# Side-chain swaps in a nanobody against a Desulfovibrionaceae regulator

The target was a putative transcriptional regulator from Desulfovibrionaceae.

Target sequence: MQSSIPTNLTHLSRQERLRIWMQRKGITFTALARELDVTPNAVSKLCHQSTMPTRRHAALLGLGVPVELLPTPCDLKTGPKPRVQQSQPE

Starting nanobody, numbered sequentially along the chain: QVQLVETGGGLVQAGGSLRLSCVASGGGFIIEIMGWFRQAPGKERDFVAGIKIVSGKTYYQDSVKGRFTISRDNAKNTVYLQMNSLKPEDTAVYYCKAVVSPVSDPERLHFVWGRGTLVTVSS

The two are predicted to dock like this:
């Protein structure tokens, strides 16, 4: 029986696993952005969120990104944060 | 080196149909995915459809589901995009796209684009 787990248990987030997959495939966010004709920052932000628009999700799948490495596809509550500041009733 | 050649574009009235073809040629690569992107003037490239070559699994942009069908003919190393019920908003240059792995380094992915074929849908 393994005592004290000698292997480093790396608790990788989905985003960390995505970056490792990309490195092994020789793909950067810049390369993905070029394929989608968007900025690298836009692709990076999309991939950090818990959801992404279905249009973008489908495109990244079409470029070969494994589904388990992408945010959940969702078209609700796209992008802009609600105006949550001081005068908004919640 | 893989080359992709598209055919089948043209002018069609709204409600009509077109069938695009993309022939892949060349060697030294394993083709993992083939598919289609489109780009209208002044717009970002937009994914249309893709097919995983080994499994046959297909993917579609929501706006084309039910209207477009992607298929592959392994004997001809060709993928097709059957486009039905065309709308003016489908007007774009359609690019064939392949995601490939070199036989010598199959963990790597590369992207290959065709030259594009123009589809114009008039109202």
């Amino acid at each position: 029986m393994q005592s004290s787990i000698p292997t480093n248990l790396t608790h990788l987030s989905r985003q960390e696993r995505l970056r490792i997959w990309m490195q092994r495939k020789g793909i950067t966010f810049t390369a993905l952005a070029r394929e989608l004709d968007v900025t690298p920052n836009a692709v990076s932000k999309l991939c950090h969120q818990s959801t992404m628009p279905t249009r973008r999700h489908a495109a990244l799948l079409g470029l070969g990104v494994p589904v388990e490495l992408l945010p959940t596809p969702c078209d609700l509550k796209t992008g802009p944060k609600p105006r949550v500041q001081q005068s908004q009733p919640e | 080196q893989v080359q992709l050649v598209e055919t089948g574009g043209g002018l069609v009235q709204a409600g009509g149909s077109l069938r695009l073809s993309c022939v892949a040629s060349g060697g030294g690569f394993i083709i993992e995915i083939m598919g289609w992107f489109r780009q209208a003037p002044g717009k970002e490239r937009d994914f249309v459809a893709g097919i995983k070559i080994v499994s046959g699994k297909t993917y579609y942009q929501d706006s084309v589901k039910g209207r477009f069908t992607i298929s592959r003919d392994n004997a001809k190393n060709t993928v097709y995009l059957q486009m039905n019920s065309l709308k003016p908003e489908d007007t774009a240059v359609y690019y064939c796209k392949a995601v490939v792995s070199p036989v010598s380094d199959p963990e790597r992915l590369h992207f290959v684009w065709g030259r594009g074929t123009l589809v114009t849908v008039s109202s």

All structures and outcomes described here were computed, and none was measured experimentally.

## 1. K97T and F111I

The first step made two swaps in the binder's CDR3. Lys97 had formed a salt bridge with target Glu35, and Phe111 had rested against that residue; both touched target Leu63. The variant's predicted affinity sank far below that of the starting design, which remained the working design. Ile111 kept both neighbors, whereas Thr97 held neither. The lost bridge and the lost ring may each have contributed.

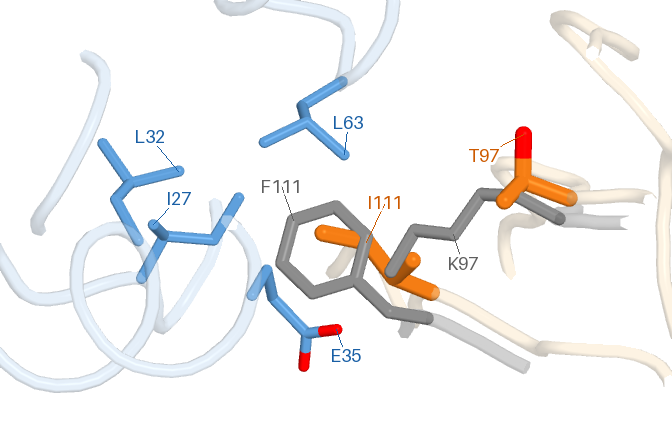
F111I and K97T near target Ile27, Leu32, Glu35 and Leu63, with old side chains gray, new ones orange and target residues blue. Only one of the repeated predictions is pictured each time, with dashes for its possible hydrogen bonds; the text follows the consensus of the predictions, so the two can differ.

## 2. K97R

Here Lys97, the partner of target Glu35, became arginine. Calculations indicated that this disfavored complex formation. Arg97 still touched target Leu63 but traded the bridge for a hydrogen bond to the target's Gly62 backbone. Keeping the charge was apparently insufficient when the longer side chain missed Glu35.

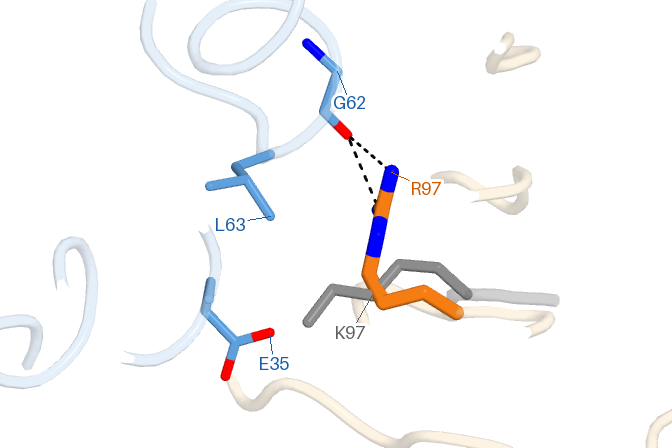
K97R with target Glu35, Gly62 and Leu63.

## 3. Y59P and L109V

Tyr59 in CDR2 had lain against target Leu61, while Leu109 in CDR3 touched target Trp21, Lys25 and Ile27. Together, the swaps weakened predicted binding. Pro59 only grazed Leu61, and Val109 lost Trp21 while keeping a backbone hydrogen bond to Lys25. Both smaller residues probably buried less nonpolar surface.

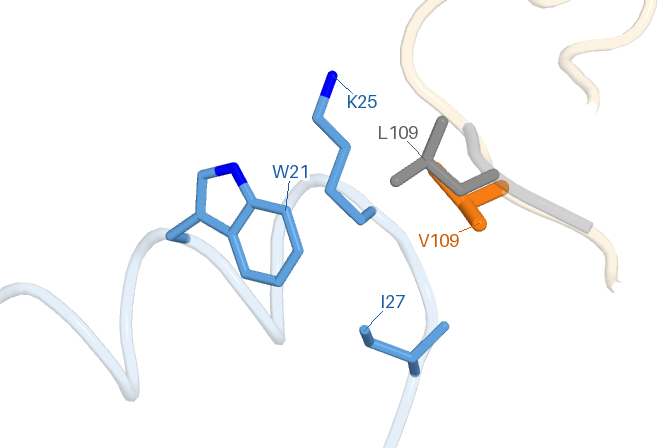
L109V with target Trp21, Lys25 and Ile27.

## 4. I33T

Ile33 in CDR1 had lightly brushed target Leu61, Gly62 and Gly64. Threonine left the modelled binder far less potent at binding. Only a faint contact with Gly62 survived. Such marginal contacts hardly explained so large a loss; isoleucine may also have supported the neighboring binder loops.

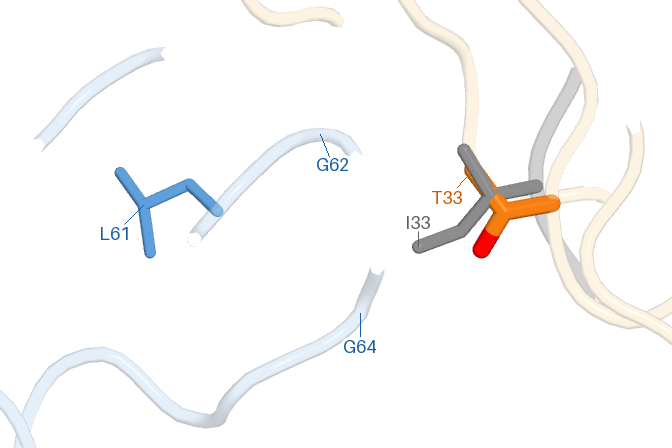
I33T with target Leu61, Gly62 and Gly64.

## 5. Y59I and F111R

This step replaced Tyr59, beside target Leu61, and Phe111, against target Glu35 and Leu63. Next to the working design, the variant was predicted to bind far worse. No reliable complex emerged, so its contacts were unknown. A charge beside nonpolar Leu63 was a plausible cause, though this pair could not establish it.

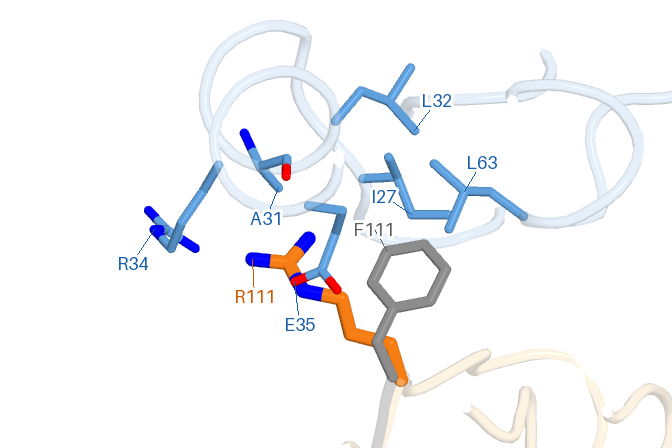
F111R laid onto the earlier design's pose, with target Ile27, Ala31, Leu32, Arg34, Glu35 and Leu63.

## 6. F111Y

This swap added a hydroxyl to the ring lying against target Glu35 and Leu63. The mutant was expected to bind about as avidly as the working design, so Phe111 stayed. Tyr111 kept both contacts, touched target Ile27 and hydrogen-bonded to the Leu63 backbone. The cost of stripping water from the hydroxyl may have offset that bond.

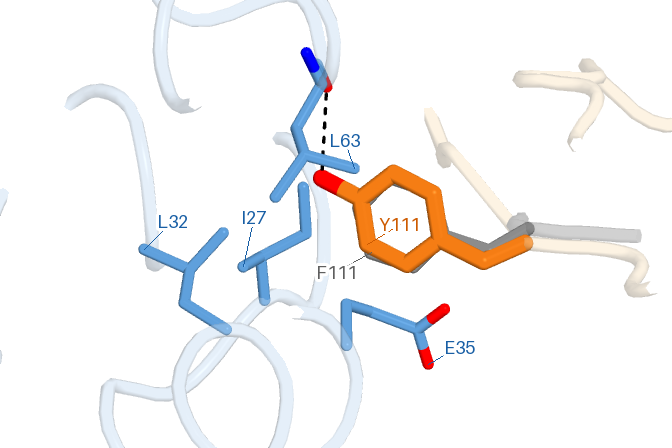
F111Y with target Ile27, Leu32, Glu35 and Leu63.

## 7. V103P

Val103 in CDR3 had made no lasting contact with the target. With proline there, predicted affinity fell below that of the working design. Pro103 also stayed clear of the target, so contacts offered no explanation. Proline's restricted backbone may have disturbed the loop.

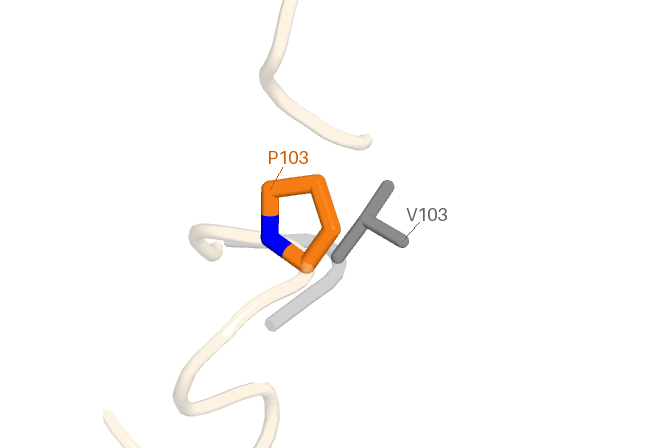
V103P, with no target residue close enough to be drawn.

## 8. K97Y and L109D

Lys97 had bridged to target Glu35, and Leu109 had leaned on target Trp21, Lys25 and Ile27. Calculations indicated that the two swaps disfavored the complex. Tyr97 abandoned Glu35 and hydrogen-bonded to the target's Gly62 backbone. Asp109 gained a salt bridge with Lys25 but lost Trp21. The new bonds apparently did not repay the losses.

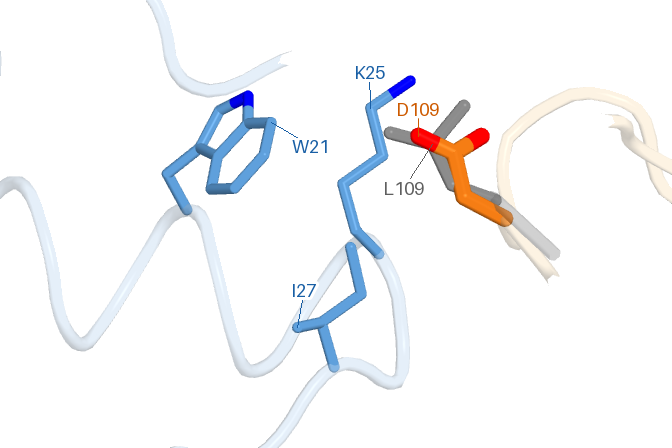
L109D with target Trp21, Lys25 and Ile27.

## 9. V99F

Val99 in CDR3 had sat against Leu63 on a target helix. Phenylalanine greatly weakened predicted binding, and the variant could not be placed reliably on the target. The ring was probably too bulky for a space that valine had fitted.

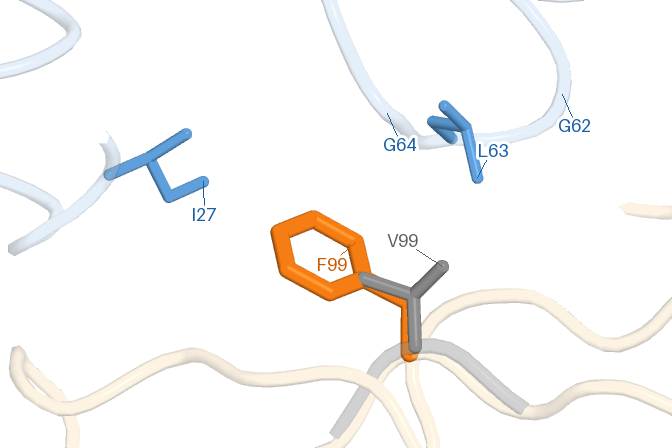
V99F laid onto the earlier design's pose, with target Ile27, Gly62, Leu63 and Gly64.

## 10. E32Q and L109Y

Glu32 in CDR1 had lacked a persistent target contact, whereas Leu109 touched target Trp21, Lys25 and Ile27. The swaps rendered the modelled binder more potent at binding, and both entered the working design. Tyr109 kept Trp21 and Lys25, including the backbone bond, and reached target Gly64 instead of Ile27. Binder Glu107 gained a salt bridge with Lys25. The broader ring may have helped, but Gln32, though still out of contact, could not be ruled out.

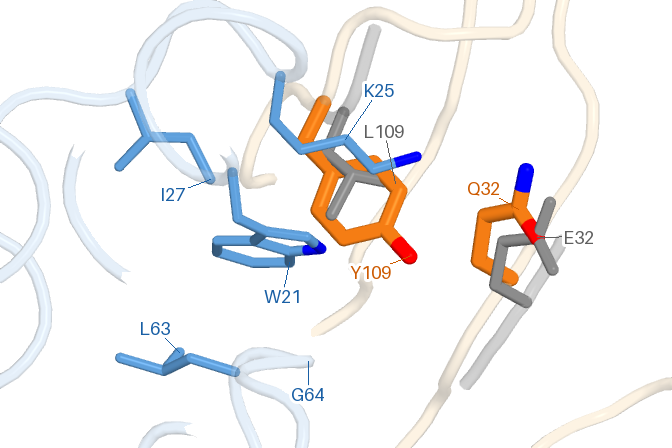
L109Y and E32Q with target Trp21, Lys25, Ile27, Leu63 and Gly64.

## 11. Y59I

Tyr59, which lay against target Leu61, was now swapped alone. Next to the working design, the variant was predicted to bind better, and it was carried forward. Ile59 touched target Ala58 as well as Leu61, suggesting that a branched aliphatic chain suited this helical surface. Although the background differed, this implicated F111R in the loss at step 5.

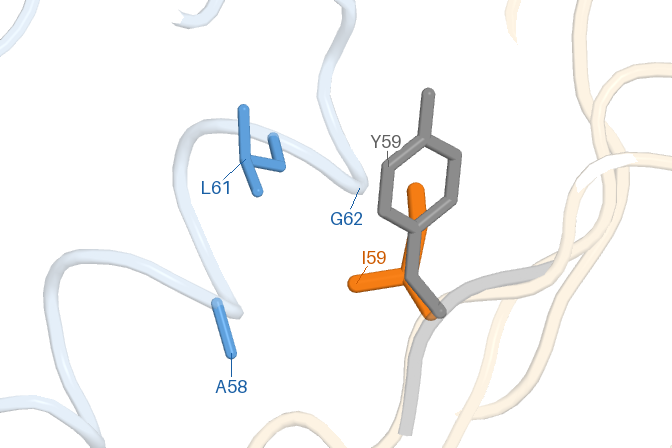
Y59I with target Ala58, Leu61 and Gly62.

## 12. I33A and K97R

Ile33 had skimmed target Leu61 through Gly64, and Lys97 had paired with target Glu35. The double mutant was expected to bind less avidly than the working design. Ala33 lost contact, and Arg97 again turned to the target's Gly62 backbone. Binder Arg45 and Gln61 also lost hydrogen bonds to the target backbone. K97R had been unfavorable alone, so alanine's share remained uncertain.

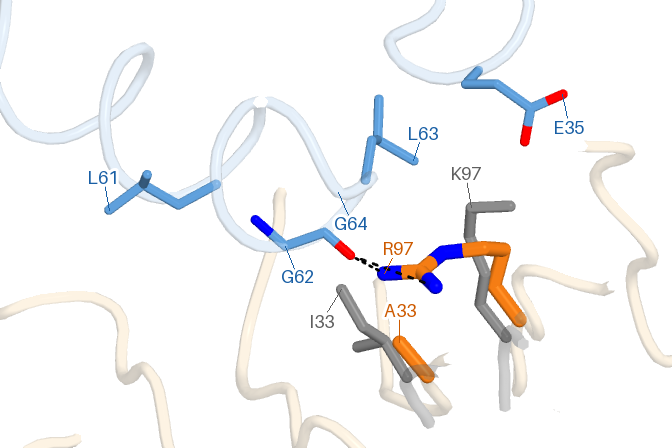
K97R and I33A with target Glu35, Leu61, Gly62, Leu63 and Gly64.

## 13. I33N

Asparagine replaced Ile33 at the fringe of target residues 61 to 64. Predicted affinity dropped below that of the working design. Asn33 no longer brushed target Leu61, and binder Arg45 lost its hydrogen bond to the target's Glu35 backbone. As with threonine, a polar group seemed a poor substitute for isoleucine's nonpolar bulk.

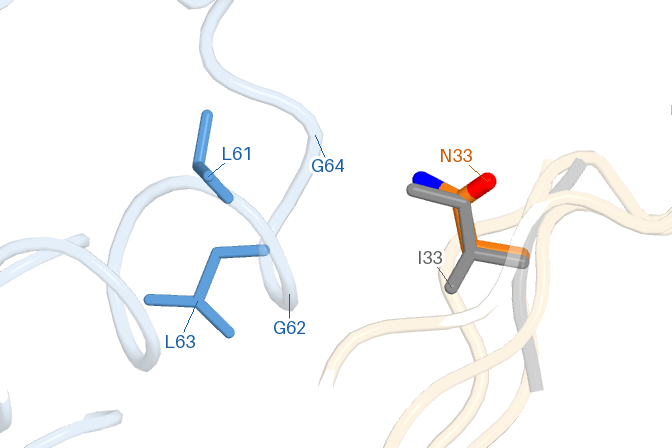
I33N with target Leu61, Gly62, Leu63 and Gly64.

## 14. E107D and R108L

In CDR3, Glu107 had formed salt bridges with target Arg24 and Lys25, and Arg108 had grazed Lys25. Calculations indicated that the swaps were roughly neutral toward complex formation, and neither was kept. Asp107 lost both bridges but retained a backbone hydrogen bond with Lys25, while Leu108 made only glancing contacts. The bridges were perhaps worth little, unless the swaps offset each other.

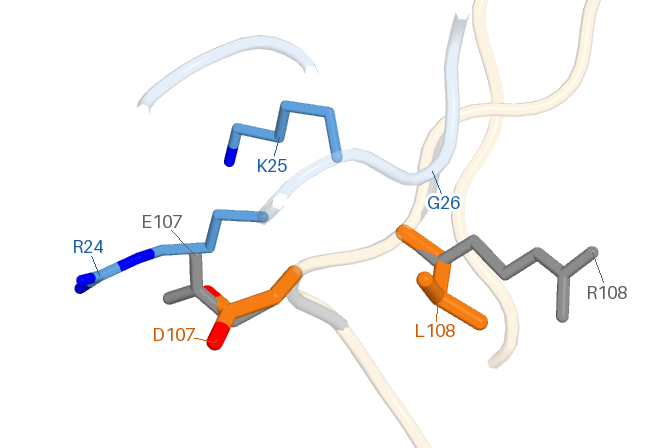
E107D and R108L with target Arg24, Lys25 and Gly26.

## 15. K97H

Histidine replaced Lys97, which had bridged to target Glu35 and touched target Leu63. The swap strengthened predicted binding and joined the working design. His97 hydrogen-bonded to Glu35 and released Leu63, while binder Arg45 gained contact with target Asp37. Unlike threonine, arginine and tyrosine, histidine still engaged Glu35, possibly at a lower cost of burial than charged lysine.

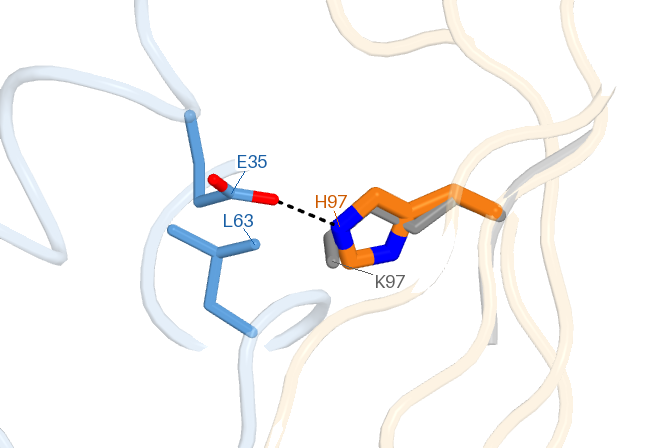
K97H with target Glu35 and Leu63.

## 16. E107N

In the updated design, Glu107 had rested on target Arg24 and formed a salt bridge with it. Asparagine left the modelled binder about equally potent at binding, and was not adopted. Asn107 retained only the backbone hydrogen bond with target Lys25. This supported the inference that the bridge contributed little.

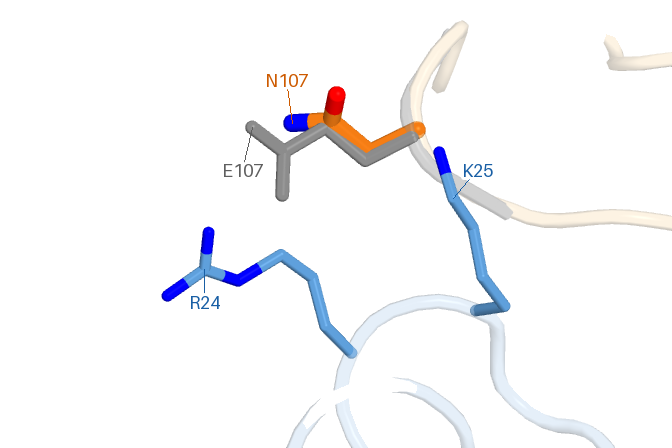
E107N with target Arg24 and Lys25.

## 17. E107A and F111G

Glu107 had paired with target Arg24, and Phe111 now nestled among target Ile27, Leu32, Glu35 and Leu63. Next to the working design, the variant was predicted to bind far worse, and it yielded no dependable pose. Because position 107 had tolerated other swaps, the likelier cause was the cavity left by removing the ring.

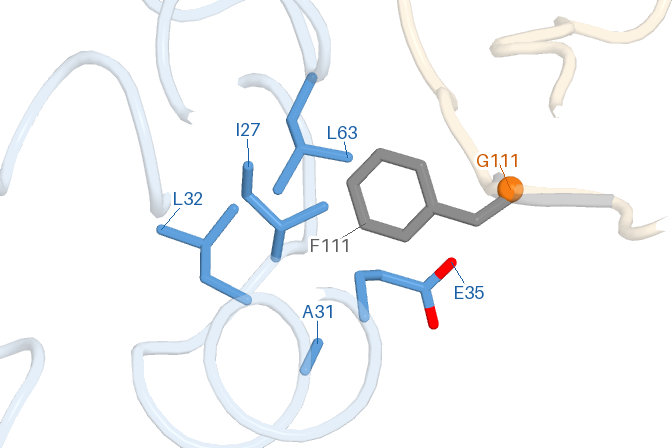
F111G laid onto the earlier design's pose, with target Ile27, Ala31, Leu32, Glu35 and Leu63.

## 18. I33P and Y109L

Ile33 had skirted target residues 61 to 64, while Tyr109 touched target Trp21, Lys25 and Gly64. The mutant was expected to bind far less avidly than the working design. Pro33 brushed only the two target glycines, Leu109 returned from Gly64 to Ile27, and binder Arg45 lost contact with target Arg34 and Asp37. Proline may have distorted CDR1, but its effect was inseparable from the loss of tyrosine.

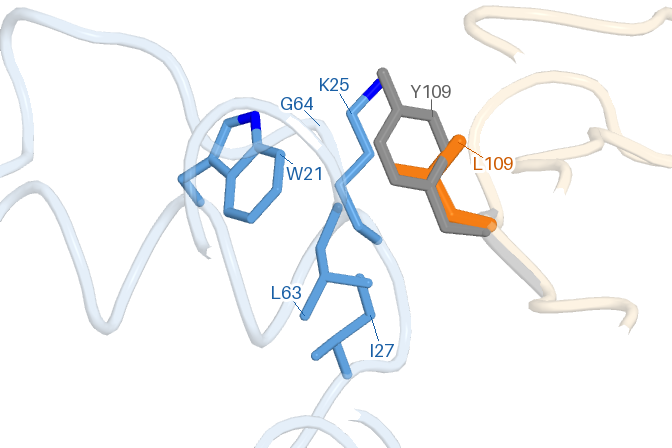
Y109L with target Trp21, Lys25, Ile27, Leu63 and Gly64.

## What the predictions favored

The best design, from step 15, carried E32Q, Y59I, K97H and L109Y. It had a confidently modelled interface and was predicted to bind far better than the starting nanobody.

Final sequence: QVQLVETGGGLVQAGGSLRLSCVASGGGFIIQIMGWFRQAPGKERDFVAGIKIVSGKTIYQDSVKGRFTISRDNAKNTVYLQMNSLKPEDTAVYYCHAVVSPVSDPERYHFVWGRGTLVTVSS

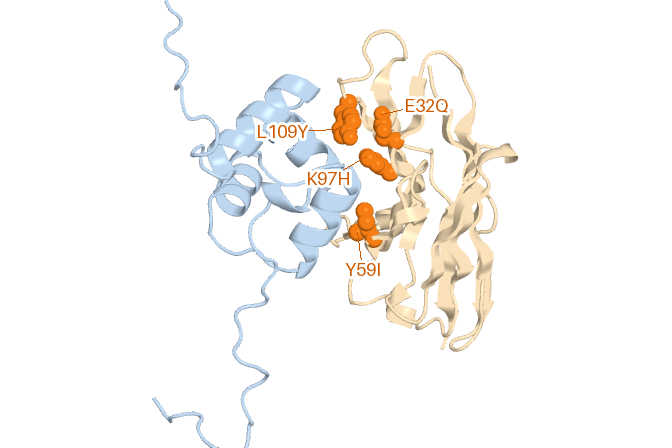
The final complex, with the target pale blue, the binder pale orange and side chains differing from the start as orange spheres.

The predictions favored a close nonpolar fit around target Leu63, with compact valine at binder position 99 and phenylalanine or tyrosine at 111. Target Glu35 was best served by a hydrogen-bonding histidine at 97, and target Ala58 and Leu61 by isoleucine at 59. Position 109 appeared to need a large side chain reaching target Trp21, with tyrosine favored alongside Gln32. Isoleucine remained preferred at 33 despite its faint contacts, whereas the charge at 107 was dispensable.

The binder's framework supplied further contacts that were never tested by swaps. Phe37 and Phe47 covered target Leu63 and its helix, Trp113 hydrogen-bonded to target Glu35, and Glu44 and Asp46 formed salt bridges with target Arg55.

The predictions argued against bulk at 99, polar residues at 33, proline at 103 and residues at 97 that missed Glu35. On the weaker evidence of paired swaps, they also disfavored removing the ring at 111, shortening 109, and placing proline at 33 or 59.